Reshaping a nanobody against ApaG

The target, the protein ApaG: MDVSQPRIQIQVHTKYVEEQSNPELARYIFAYIITIKNHSSESVQLLSRRWLITDANGKQISVEGDGVVGQQPFIDAGDEYTYSSGTALDTPVGVMQGQYIMHDAQGKEFVVEIEPFRLAVPNILN

The starting binder, a nanobody: QVQLVETGGGLVQPGGSLRLSCTASGFSSSYGEWTWYRQAPGKQRELVAVIITVLGETNYTDSVRGRFTISRDNTKNMVYLQMNSLKPEDTAVYYCNVQGIGSWGQGTQVTVSS

This is the structural model for those sequences.
Amino acid sequence: MDVSQPRIQIQVHTKYVEEQSNPELARYIFAYIITIKNHSSESVQLLSRRWLITDANGKQISVEGDGVVGQQPFIDAGDEYTYSSGTALDTPVGVMQGQYIMHDAQGKEFVVEIEPFRLAVPNILN
Amino acid sequence: QVQLVETGGGLVQPGGSLRLSCTASGFSSSYGEWTWYRQAPGKQRELVAVIITVLGETNYTDSVRGRFTISRDNTKNMVYLQMNSLKPEDTAVYYCNVQGIGSWGQGTQVTVSS
């Protein structure tokens, strides 16, 4: 029963970072920009994240750690928090998905799922 | 599996400097967030510094801001922590991690003592 769980919306924008990539060495760098929107009536705090990153060969890397970009932000009611980070793939296409672990205003832990999103070099079908 | 090796720790007087190095090796190196943490005896592991390699951005915990500098060699899977103006409260085992990979190295001991 999670009727008290705050409503959190995740928006993701991705970008291929050509200047740091080297396809000849199977190195494809992507930035992702994530906005976390707190649609609840109370403050929440982001504590940690978990990522599953899957490349086009099906190789998976699991990531977890405290905070994001060195921070564990509080996100006030009706407010949002935006951050950018990045990752490398061995292939020009892959998928990221995961979870944020958060605290509600009473300090109770809850999980926010991050829907799978694609990382891709533009015009990969060339 | 990623293997993390921290080096460069040692005994230093207050006001001194040390440079820590972190090497990550394994099946695939990740570009993203590289983080230094530290853990003093009887305390929880705390974040010290992060570098977001794609954006070149850095962030630091308040107690080290202006004294420590995190940097990365873009041609290697190595990250550095330059520690200047060291204080006794900086004494800890220092650990690095890349993108929050769940395994940890053994760390490197930094001891600041007069």
């Amino acid at each position: 029963m999670d009727v008290s769980q705050p409503r959190i919306q995740i928006q993701v924008h991705t970008k291929y970072v050509e200047e740091q990539s080297n396809p000849e060495l199977a190195r494809y760098i992507f930035a992702y920009i994530i906005t976390i929107k707190n649609h609840s009536s109370e403050s929440v705090q982001l504590l940690s994240r978990r990522w599953l990153i899957t490349d086009a060969n099906g190789k998976q890397i699991s990531v977890e750690g405290d905070g994001v970009v060195g921070q564990q932000p509080f996100i006030d009611a009706g407010d949002e928090y935006t951050y950018s980070s990045g990752t490398a793939l061995d292939t020009p296409v892959g998928v990221m998905q995961g979870q944020y672990i958060m605290h509600d205003a009473q300090g109770k832990e809850f999980v926010v799922e991050i829907e799978p999103f694609r990382l891709a070099v533009p015009n990969i079908l060339n | 599996q990623v293997q993390l090796v921290e080096t460069g720790g040692g005994l230093v007087q207050p006001g001194g400097s040390l440079r820590l190095s972190c090497t990550a090796s394994g099946f695939s190196s990740s570009y993203g967030e590289w983080t230094w943490y530290r853990q003093a005896p009887g305390k929880q592991r705390e974040l010290v510094a992060v570098i977001i390699t794609v954006l070149g951005e850095t962030n630091y915990t308040d107690s080290v801001r202006g004294r420590f500098t995190i940097s990365r060699d873009n041609t290697k899977n190595m990250v550095y922590l330059q520690m200047n103006s060291l204080k006794p409260e900086d004494t800890a085992v220092y650990y690095c991690n890349v993108q929050g990979i769940g395994s940890w190295g053994q760390g490197t001991q930094v001891t600041v003592s007069s």

The site combines ApaG's strands, including I29, A31, R49, V63 and S84 to T87, with a loop carrying V69 and G70. All three of the nanobody's binding loops (CDR1, CDR2 and CDR3) reach it, as does the framework. Numbering is sequential along each chain, with no antibody scheme, and residues belong to the nanobody unless assigned to the target, ApaG.

All structures and binding effects here come from a prediction model, and none is a laboratory measurement. Each step is compared with the working design, the best so far, and its replacements are dropped unless they come out ahead.

Step 1. What do E57T and Q99G do? E57 in CDR2 has no steady contact, while Q99 in CDR3 rests on ApaG's V63 and hydrogen-bonds to the target's G86 backbone.

Result: Predicted binding is essentially unchanged. G99 only grazes ApaG's V63, and T57 stays free. The binder shifts and S30 bonds to the target's T87 and A88, perhaps compensating.

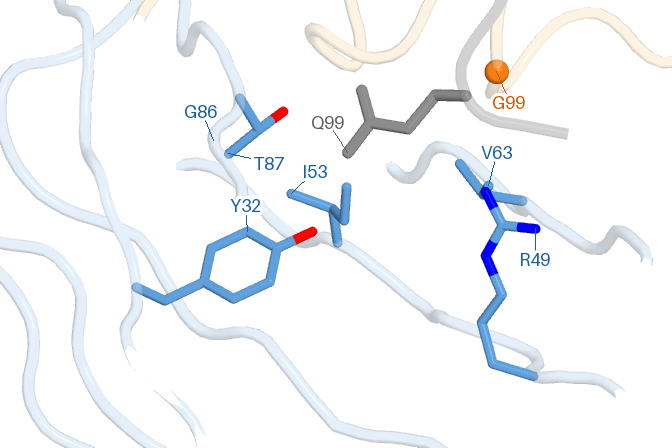
Q99G near target V63 and G86, with the old side chain gray, the new one orange and target residues blue. Here and below, any dashes link polar atoms that lie close in one sampled model; the text follows the consensus of the predictions, so the two can differ.

Step 2. How do V54P and L55P fare in CDR2? V54 lies against ApaG's V17, I29, A31 and G86, its backbone bonded to the target's Q20. L55 meets ApaG's S84.

Result: Predicted binding is reduced, and the model cannot place the binder confidently. Proline restricts the backbone and lacks an amide hydrogen, so adjacent prolines may distort this loop.

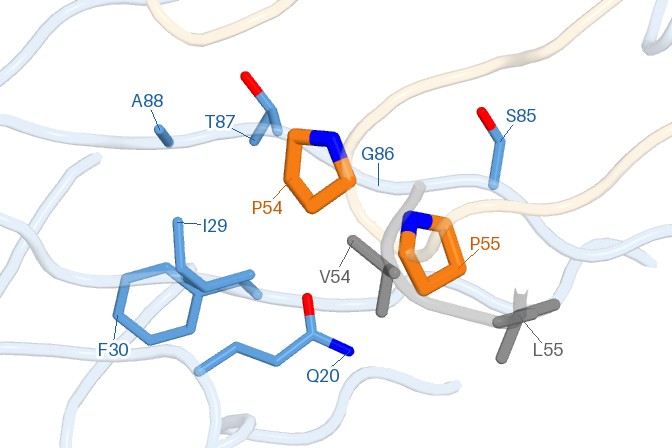
V54P and L55P near target Q20, I29 and G86.

Step 3. What about E33I, N59Y and G100F? E33 in CDR1 forms a salt bridge with ApaG's R49 and hydrogen-bonds to the target's S85 and V69 backbone. N59 in CDR2 brushes ApaG's V69 and Q71, and G100 in CDR3 brushes ApaG's V63 and E64.

Result: A predicted loss, with no reliable pose. Isoleucine can supply neither glutamate's charge nor its hydrogen bonds, making E33I the leading suspect, though the other replacements may contribute.

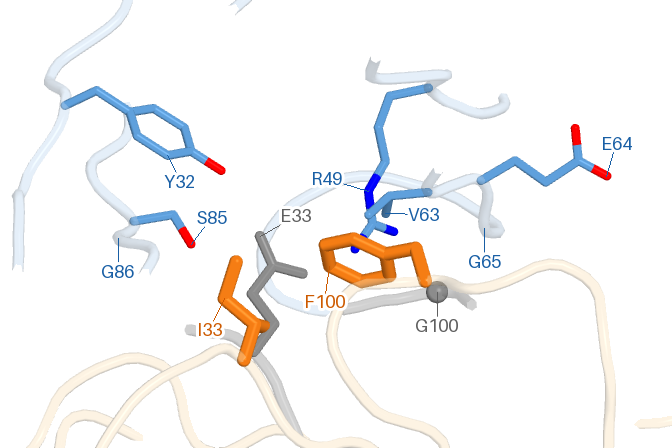
E33I and G100F laid onto the earlier pose, near target R49, V63 and S85.

Step 4. What follows from L55F and Q99N? L55 sits against ApaG's S84, and Q99 contacts the target's V63 and G86.

Result: Predicted binding is greatly improved, and both replacements enter the working design. F55 spreads across ApaG's A31, S84 and S85. The shorter N99 keeps the target's V63 but gives up the hydrogen bond. Broader packing or a better-fitting amide could explain the gain.

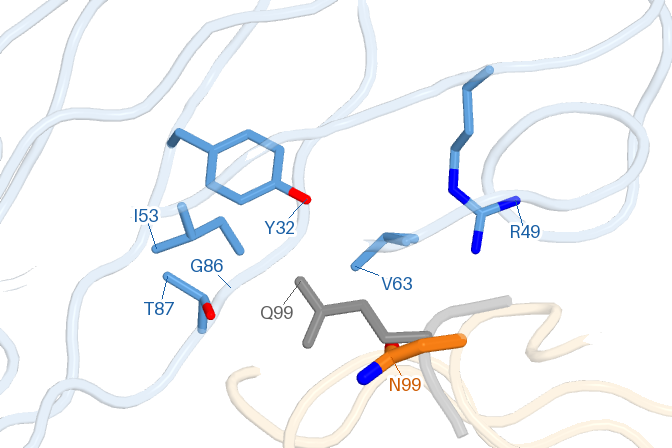
Q99N near target R49, V63 and G86.

Step 5. How do Y31L, G100L and I101L compare? Y31 in CDR1 now bonds to ApaG's Q20 and covers the target's I29 and G86 to A88. In CDR3, G100 skims ApaG's R49, E64 and G65, and I101 skims the target's E64.

Result: The variant falls far behind in the prediction, and its pose is uncertain. Losing the tyrosine's contacts or crowding position 100 could be responsible.

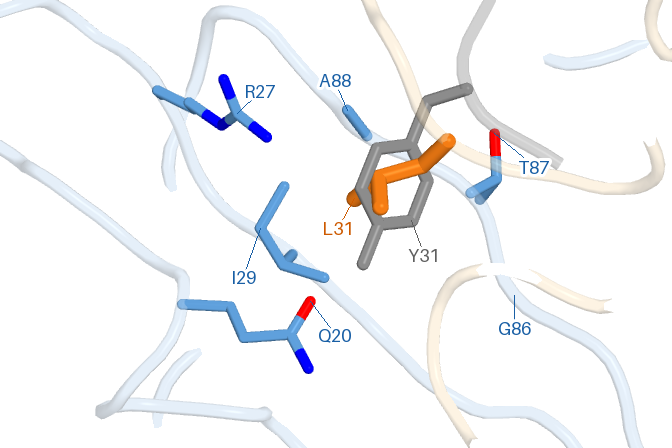
Y31L near target Q20, I29 and T87.

Step 6. What happens with G32T, F55L and G56N? G32 in CDR1 lightly touches ApaG's G86, F55 covers the target's A31, S84 and S85, and G56 in CDR2 has no stable partner.

Result: A predicted gain, so all three are carried forward. L55 meets ApaG's A31, S85 and G86, while T32 and N56 only brush the target. The binder shifts: framework Y37 bonds to ApaG's G70 backbone, L47 reaches the target's Q71, and Y31 loses contacts. This new seating may be the benefit. Phenylalanine proves dispensable, which hints that N99 mattered in step 4.

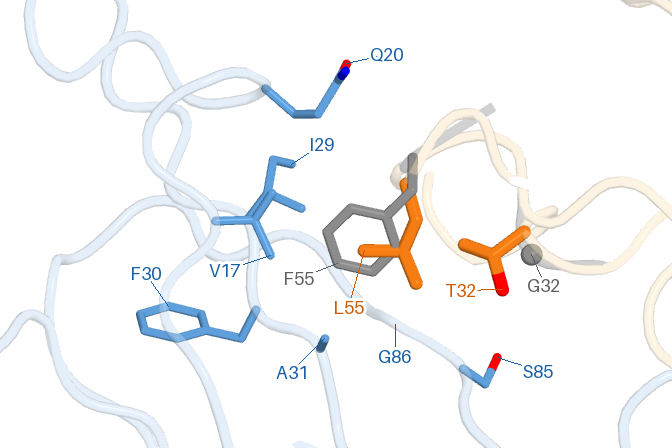
F55L and G32T near target A31, S85 and G86, with the old binder laid onto the new pose.

Step 7. Do Y31Q, V50Y and E57T make a difference? Y31 and E57 now have no lasting contact, and V50 in CDR2 just reaches ApaG's V69.

Result: The trio is predicted to boost binding and joins the working design. Y50 settles against the target's V69, while Q31 and T57 remain free. Better cover of that hydrophobic side chain is a possible reason, but nothing isolates it.

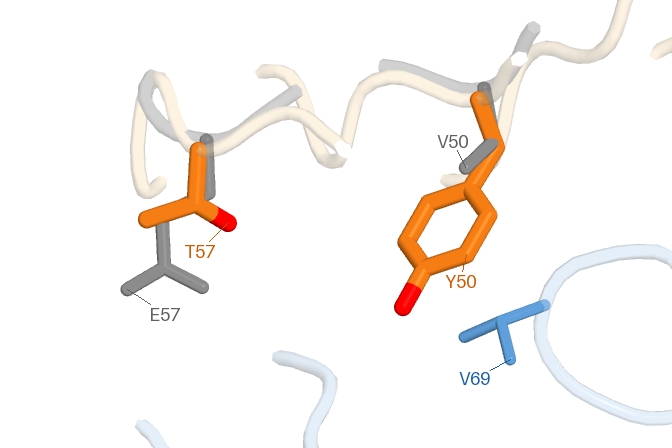
V50Y and E57T, shown with target V69.

Step 8. Where do S30R, I52F and V54S lead? S30 in CDR1 skims ApaG's I61 to V63. In CDR2, I52 rests on the target's V69 and S85, and V54 on the target's I29, G86 and T87.

Result: A large predicted loss. R30 pairs with ApaG's D90 but approaches the target's like-charged K59. S54 bonds to ApaG's R27 while covering less of the strands, and F52 leaves the target's V69. The binder moves, and E33 and Y37 release the target's V69–G70 loop, probably costing more than the new polar contacts repay.

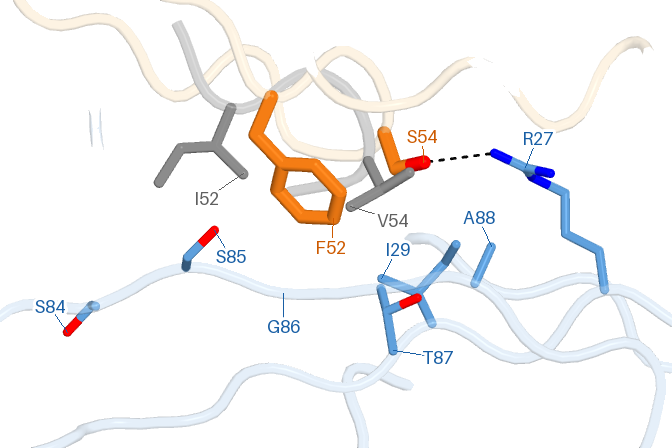
V54S and I52F near target R27, I29 and S85.

Step 9. What do S29N, T35A and L55M bring? In CDR1, S29 grazes ApaG's I61 and T35 grazes the target's V69 and G70. L55 lies on ApaG's A31, S85 and G86.

Result: Predicted binding is reduced. M55 keeps leucine's partners and adds the target's V17, while N29 and A35 lose their faint contacts. These small differences do not clearly explain the drop.

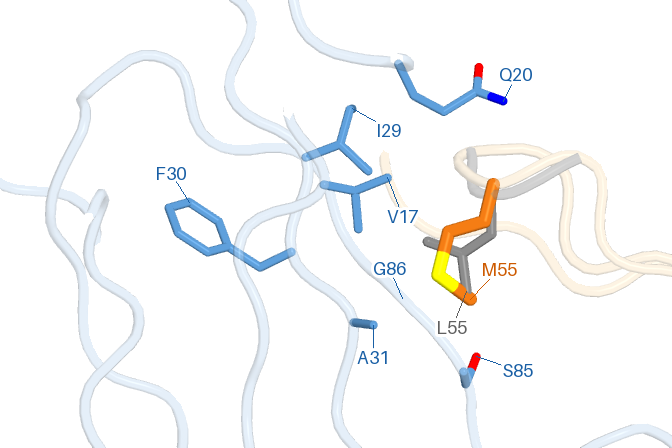
L55M near target V17, A31 and S85.

Step 10. What if T32G and Y50V restore two starting residues? T32 brushes ApaG's G86, and Y50 leans on the target's V69.

Result: The prediction is about level, so the working design stays. G32 loses touch, but V50 also packs against ApaG's V69. Neither threonine nor tyrosine looks essential, which weakens the case for Y50 driving step 7.

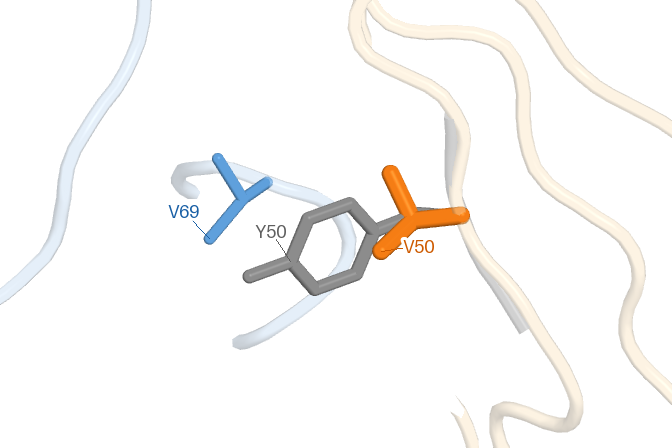
Y50V beside target V69.

Step 11. How do I52F, L55Y and G100D play out? I52 spans ApaG's V69 and S85, and L55 covers the target's A31, S85 and G86. G100 now makes a backbone-to-backbone hydrogen bond with ApaG's D66.

Result: The variant ranks far worse in the prediction. D100 gains a salt bridge with ApaG's R49 and moves its backbone bond to the target's E64. Y55 retains only ApaG's A31. As in step 8, F52 leaves the target's V69, and E33 and Y37 release that loop, suggesting that a ring at 52 unseats the binder.

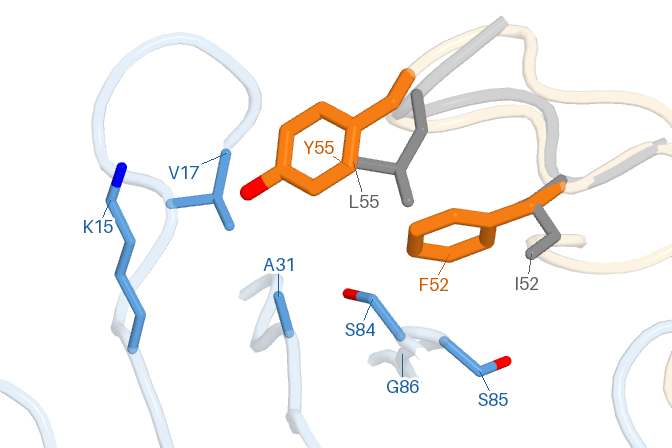
L55Y and I52F near target A31, S85 and G86, with the old binder laid onto the new pose.

Step 12. What comes of Y50N and N99V? Y50 touches ApaG's V69. N99 rests on the target's V63 and now bonds through its backbone to ApaG's R49.

Result: Predicted binding is sharply reduced. N50 reaches the target's V69 and G70, yet the pose shifts and E33 and Y37 lose that loop. V99 keeps ApaG's V63 but drops the hydrogen bond. Valine's branch next to the backbone may fit poorly here, although N50 could share the blame.

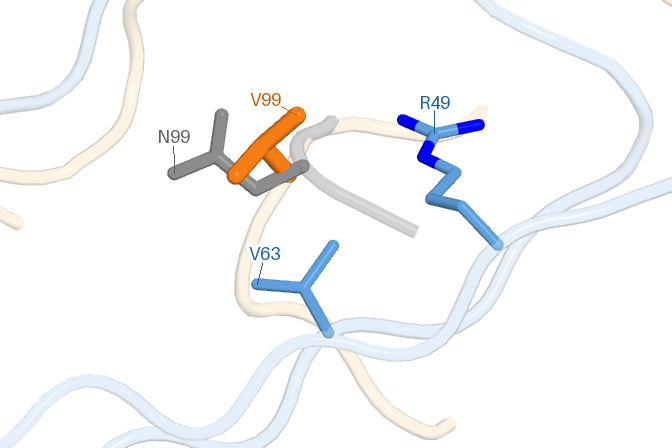
N99V near target R49 and V63, with the old binder laid onto the new pose.

Step 13. What is the effect of V54Y and N99E? V54 sits on ApaG's I29, G86 and T87, and N99 contacts the target's R49 and V63.

Result: The pair comes out behind in the prediction. E99 keeps its partners and adds a salt bridge with ApaG's R49. Y54 holds only the target's I29, and L55 loses the target's G86, so the ring may be too bulky for this strand surface.

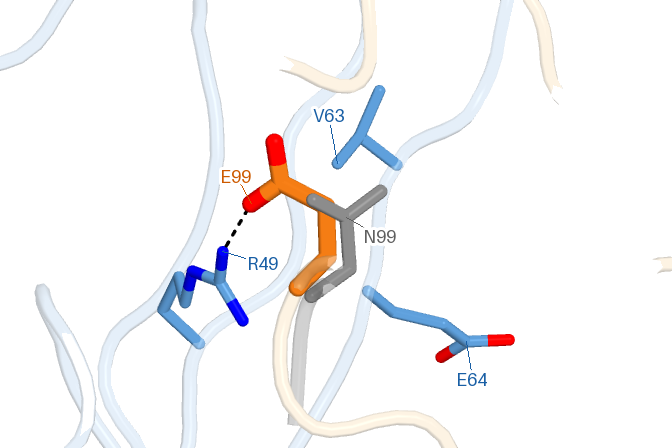
N99E near target R49, V63 and E64.

Step 14. And Y50V, N99E and G100S together? Y50 meets ApaG's V69, N99 meets the target's R49 and V63, and G100 bonds to the target's D66 backbone.

Result: Predicted binding is roughly unchanged. V50 touches ApaG's V69 and G70, E99 bridges to the target's R49, and S100 gives up the backbone bond. In a shifted pose, E33 loses ApaG's V69 and S85 while S30 bonds to the target's T87 and A88. The trades may cancel.

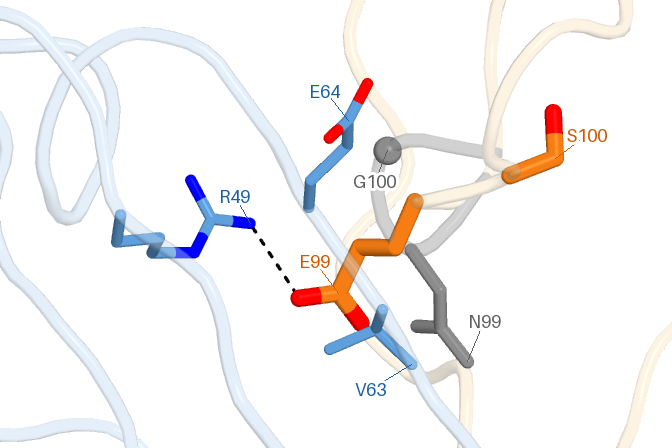
N99E and G100S near target R49, V63 and E64, with the old binder laid onto the new pose.

Step 15. How does the design take S30R, V54L and N99T? S30 skims ApaG's I61 to V63, V54 covers the target's I29, G86 and T87, and N99 contacts the target's R49 and V63.

Result: They are predicted to diminish binding greatly. R30 again finds both ApaG's D90 and the repelling K59, and L54 trades the target's G86 for A88. T99 bonds to ApaG's R49 but leaves the target's V63, and G100 loses its backbone bond. Another branched residue at 99 may be disturbing CDR3, though its effect is not isolated.

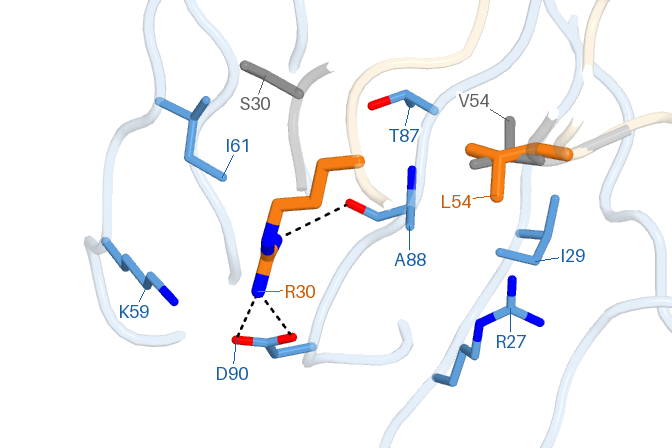
V54L and S30R near target I29, K59 and D90.

Step 16. What about Y50V with I101R? Y50 rests on ApaG's V69, and I101 has no steady partner.

Result: A steep predicted loss. V50 keeps the target's V69 and R101 forms a salt bridge with ApaG's E64, but Y37 loses its bond to the target's G70. Since Y50V was tolerated in steps 10 and 14, arginine is the likelier cause. An exposed salt bridge often repays little, because water already satisfies both charges.

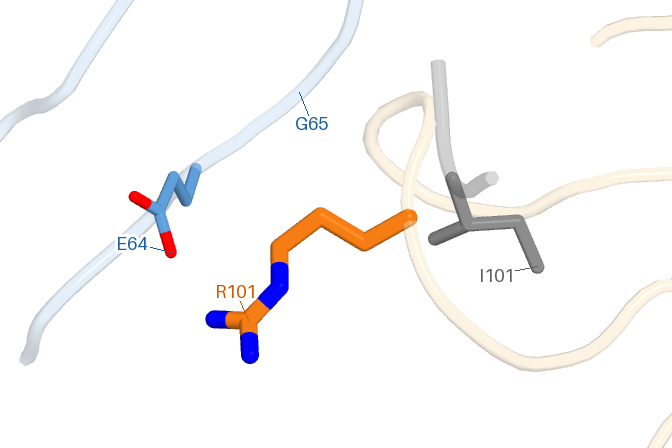
I101R near target E64 and G65.

Step 17. What do L55F, N99E and G100S give? L55 covers ApaG's A31, S85 and G86, N99 contacts the target's R49 and V63, and G100 bonds to the target's D66.

Result: This variant lands far behind in the prediction. All three positions keep their partners, and E99 adds its salt bridge. However, Y37, L47 and V54 lose contacts with ApaG's G70, Q71 and T87, respectively. Step 14 tolerated the same CDR3 pair, so F55 may suit this seating poorly despite its part in step 4.

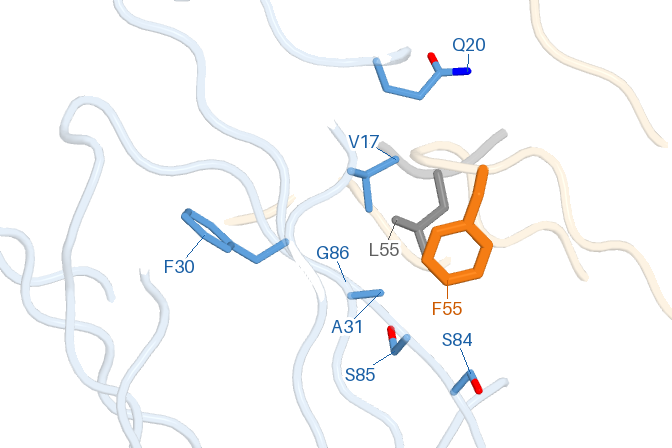
L55F near target A31, S85 and G86.

Step 18. How do S30R, I52E and N99K perform? S30 brushes ApaG's I61 to V63, I52 spans the target's V69 and S85, and N99 contacts the target's R49 and V63.

Result: Predicted binding is much reduced. R30 again sits near ApaG's K59 and D90, E52 leaves the target's V69, and K99 loses the bond to ApaG's R49. The pose shifts, loosening E33 and Y37 from the target's loop. A charge beside that valine and a lysine near that arginine are both plausible liabilities.

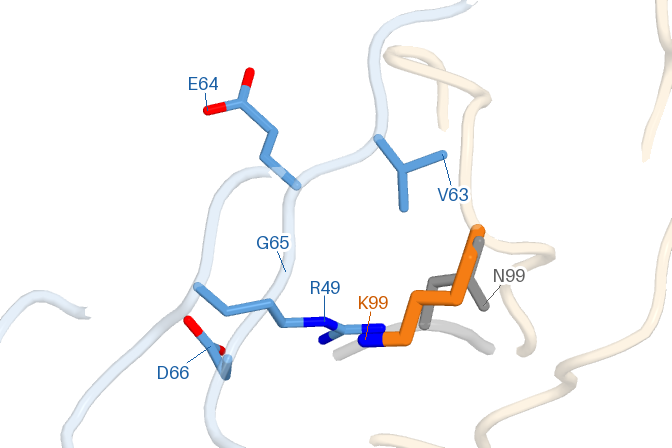
N99K near target R49, V63 and E64.

Step 19. What happens with T32S, N56Y and N99I? T32 grazes ApaG's G86, N56 grazes the target's Q20, and N99 contacts the target's R49 and V63.

Result: The predicted loss is large. S32 bonds to ApaG's G86 backbone, Y56 leans on the target's Q20, and I99 packs against the target's R49 and V63. Yet position 99 loses its hydrogen bond, and G100 switches from ApaG's D66 to E64. As with valine and threonine, branching at 99 may misalign CDR3.

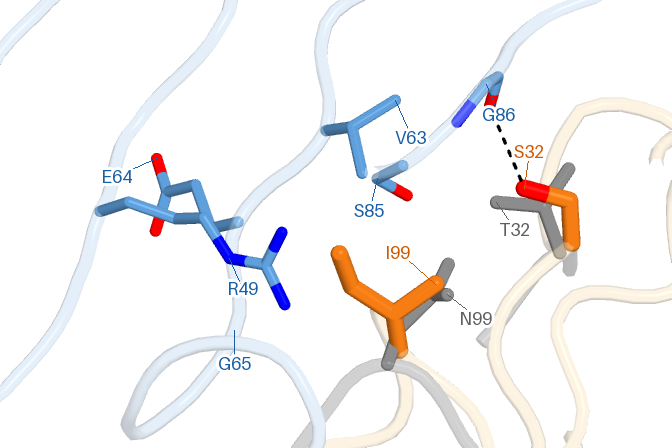
N99I and T32S near target R49, V63 and G86.

The best design is the one from step 7, with a confidently modelled interface and predicted binding far ahead of the start. It carries Y31Q, G32T, V50Y, G56N, E57T and Q99N, with position 55 back to leucine.

Its sequence: QVQLVETGGGLVQPGGSLRLSCTASGFSSSQTEWTWYRQAPGKQRELVAYIITVLNTTNYTDSVRGRFTISRDNTKNMVYLQMNSLKPEDTAVYYCNVNGIGSWGQGTQVTVSS

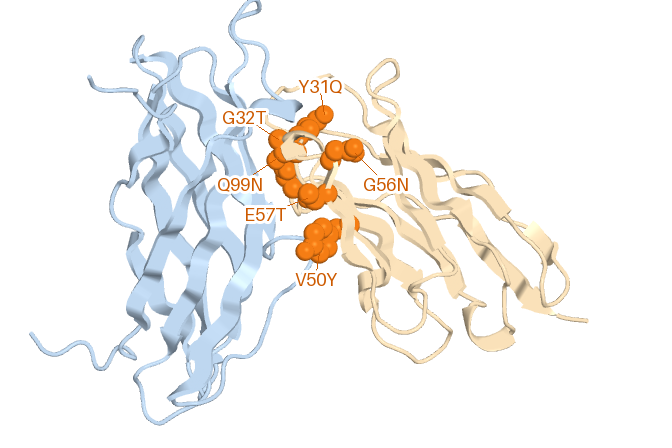
The final complex, with the target pale blue, the binder pale orange and side chains that differ from the start as orange spheres.

The predictions favor a binder that holds ApaG's strands and its V69–G70 loop together. Glutamate at 33 links the target's R49, S85 and V69, while framework Y37 and L47 secure the loop. CDR2 does best with moderate aliphatic side chains: I52 on ApaG's V69 and S85, V54 on the target's I29, G86 and T87, and L55 on the target's A31, S85 and G86. Position 50 accepts tyrosine or valine against ApaG's V69. In CDR3, asparagine at 99 and glycine at 100 are favored, their backbones bonding to the target's R49 and D66.

Because replacements came in groups, the cautions are inferences. The predictions argue against prolines at 54 and 55, rings at 52 and 54, a ring at 55 in the final pose, branched residues or lysine at 99, and arginine at 30 or 101. No variant that added a salt bridge came out ahead, and every variant seen to lose Y37's bond to ApaG's G70 fell far behind in predicted binding.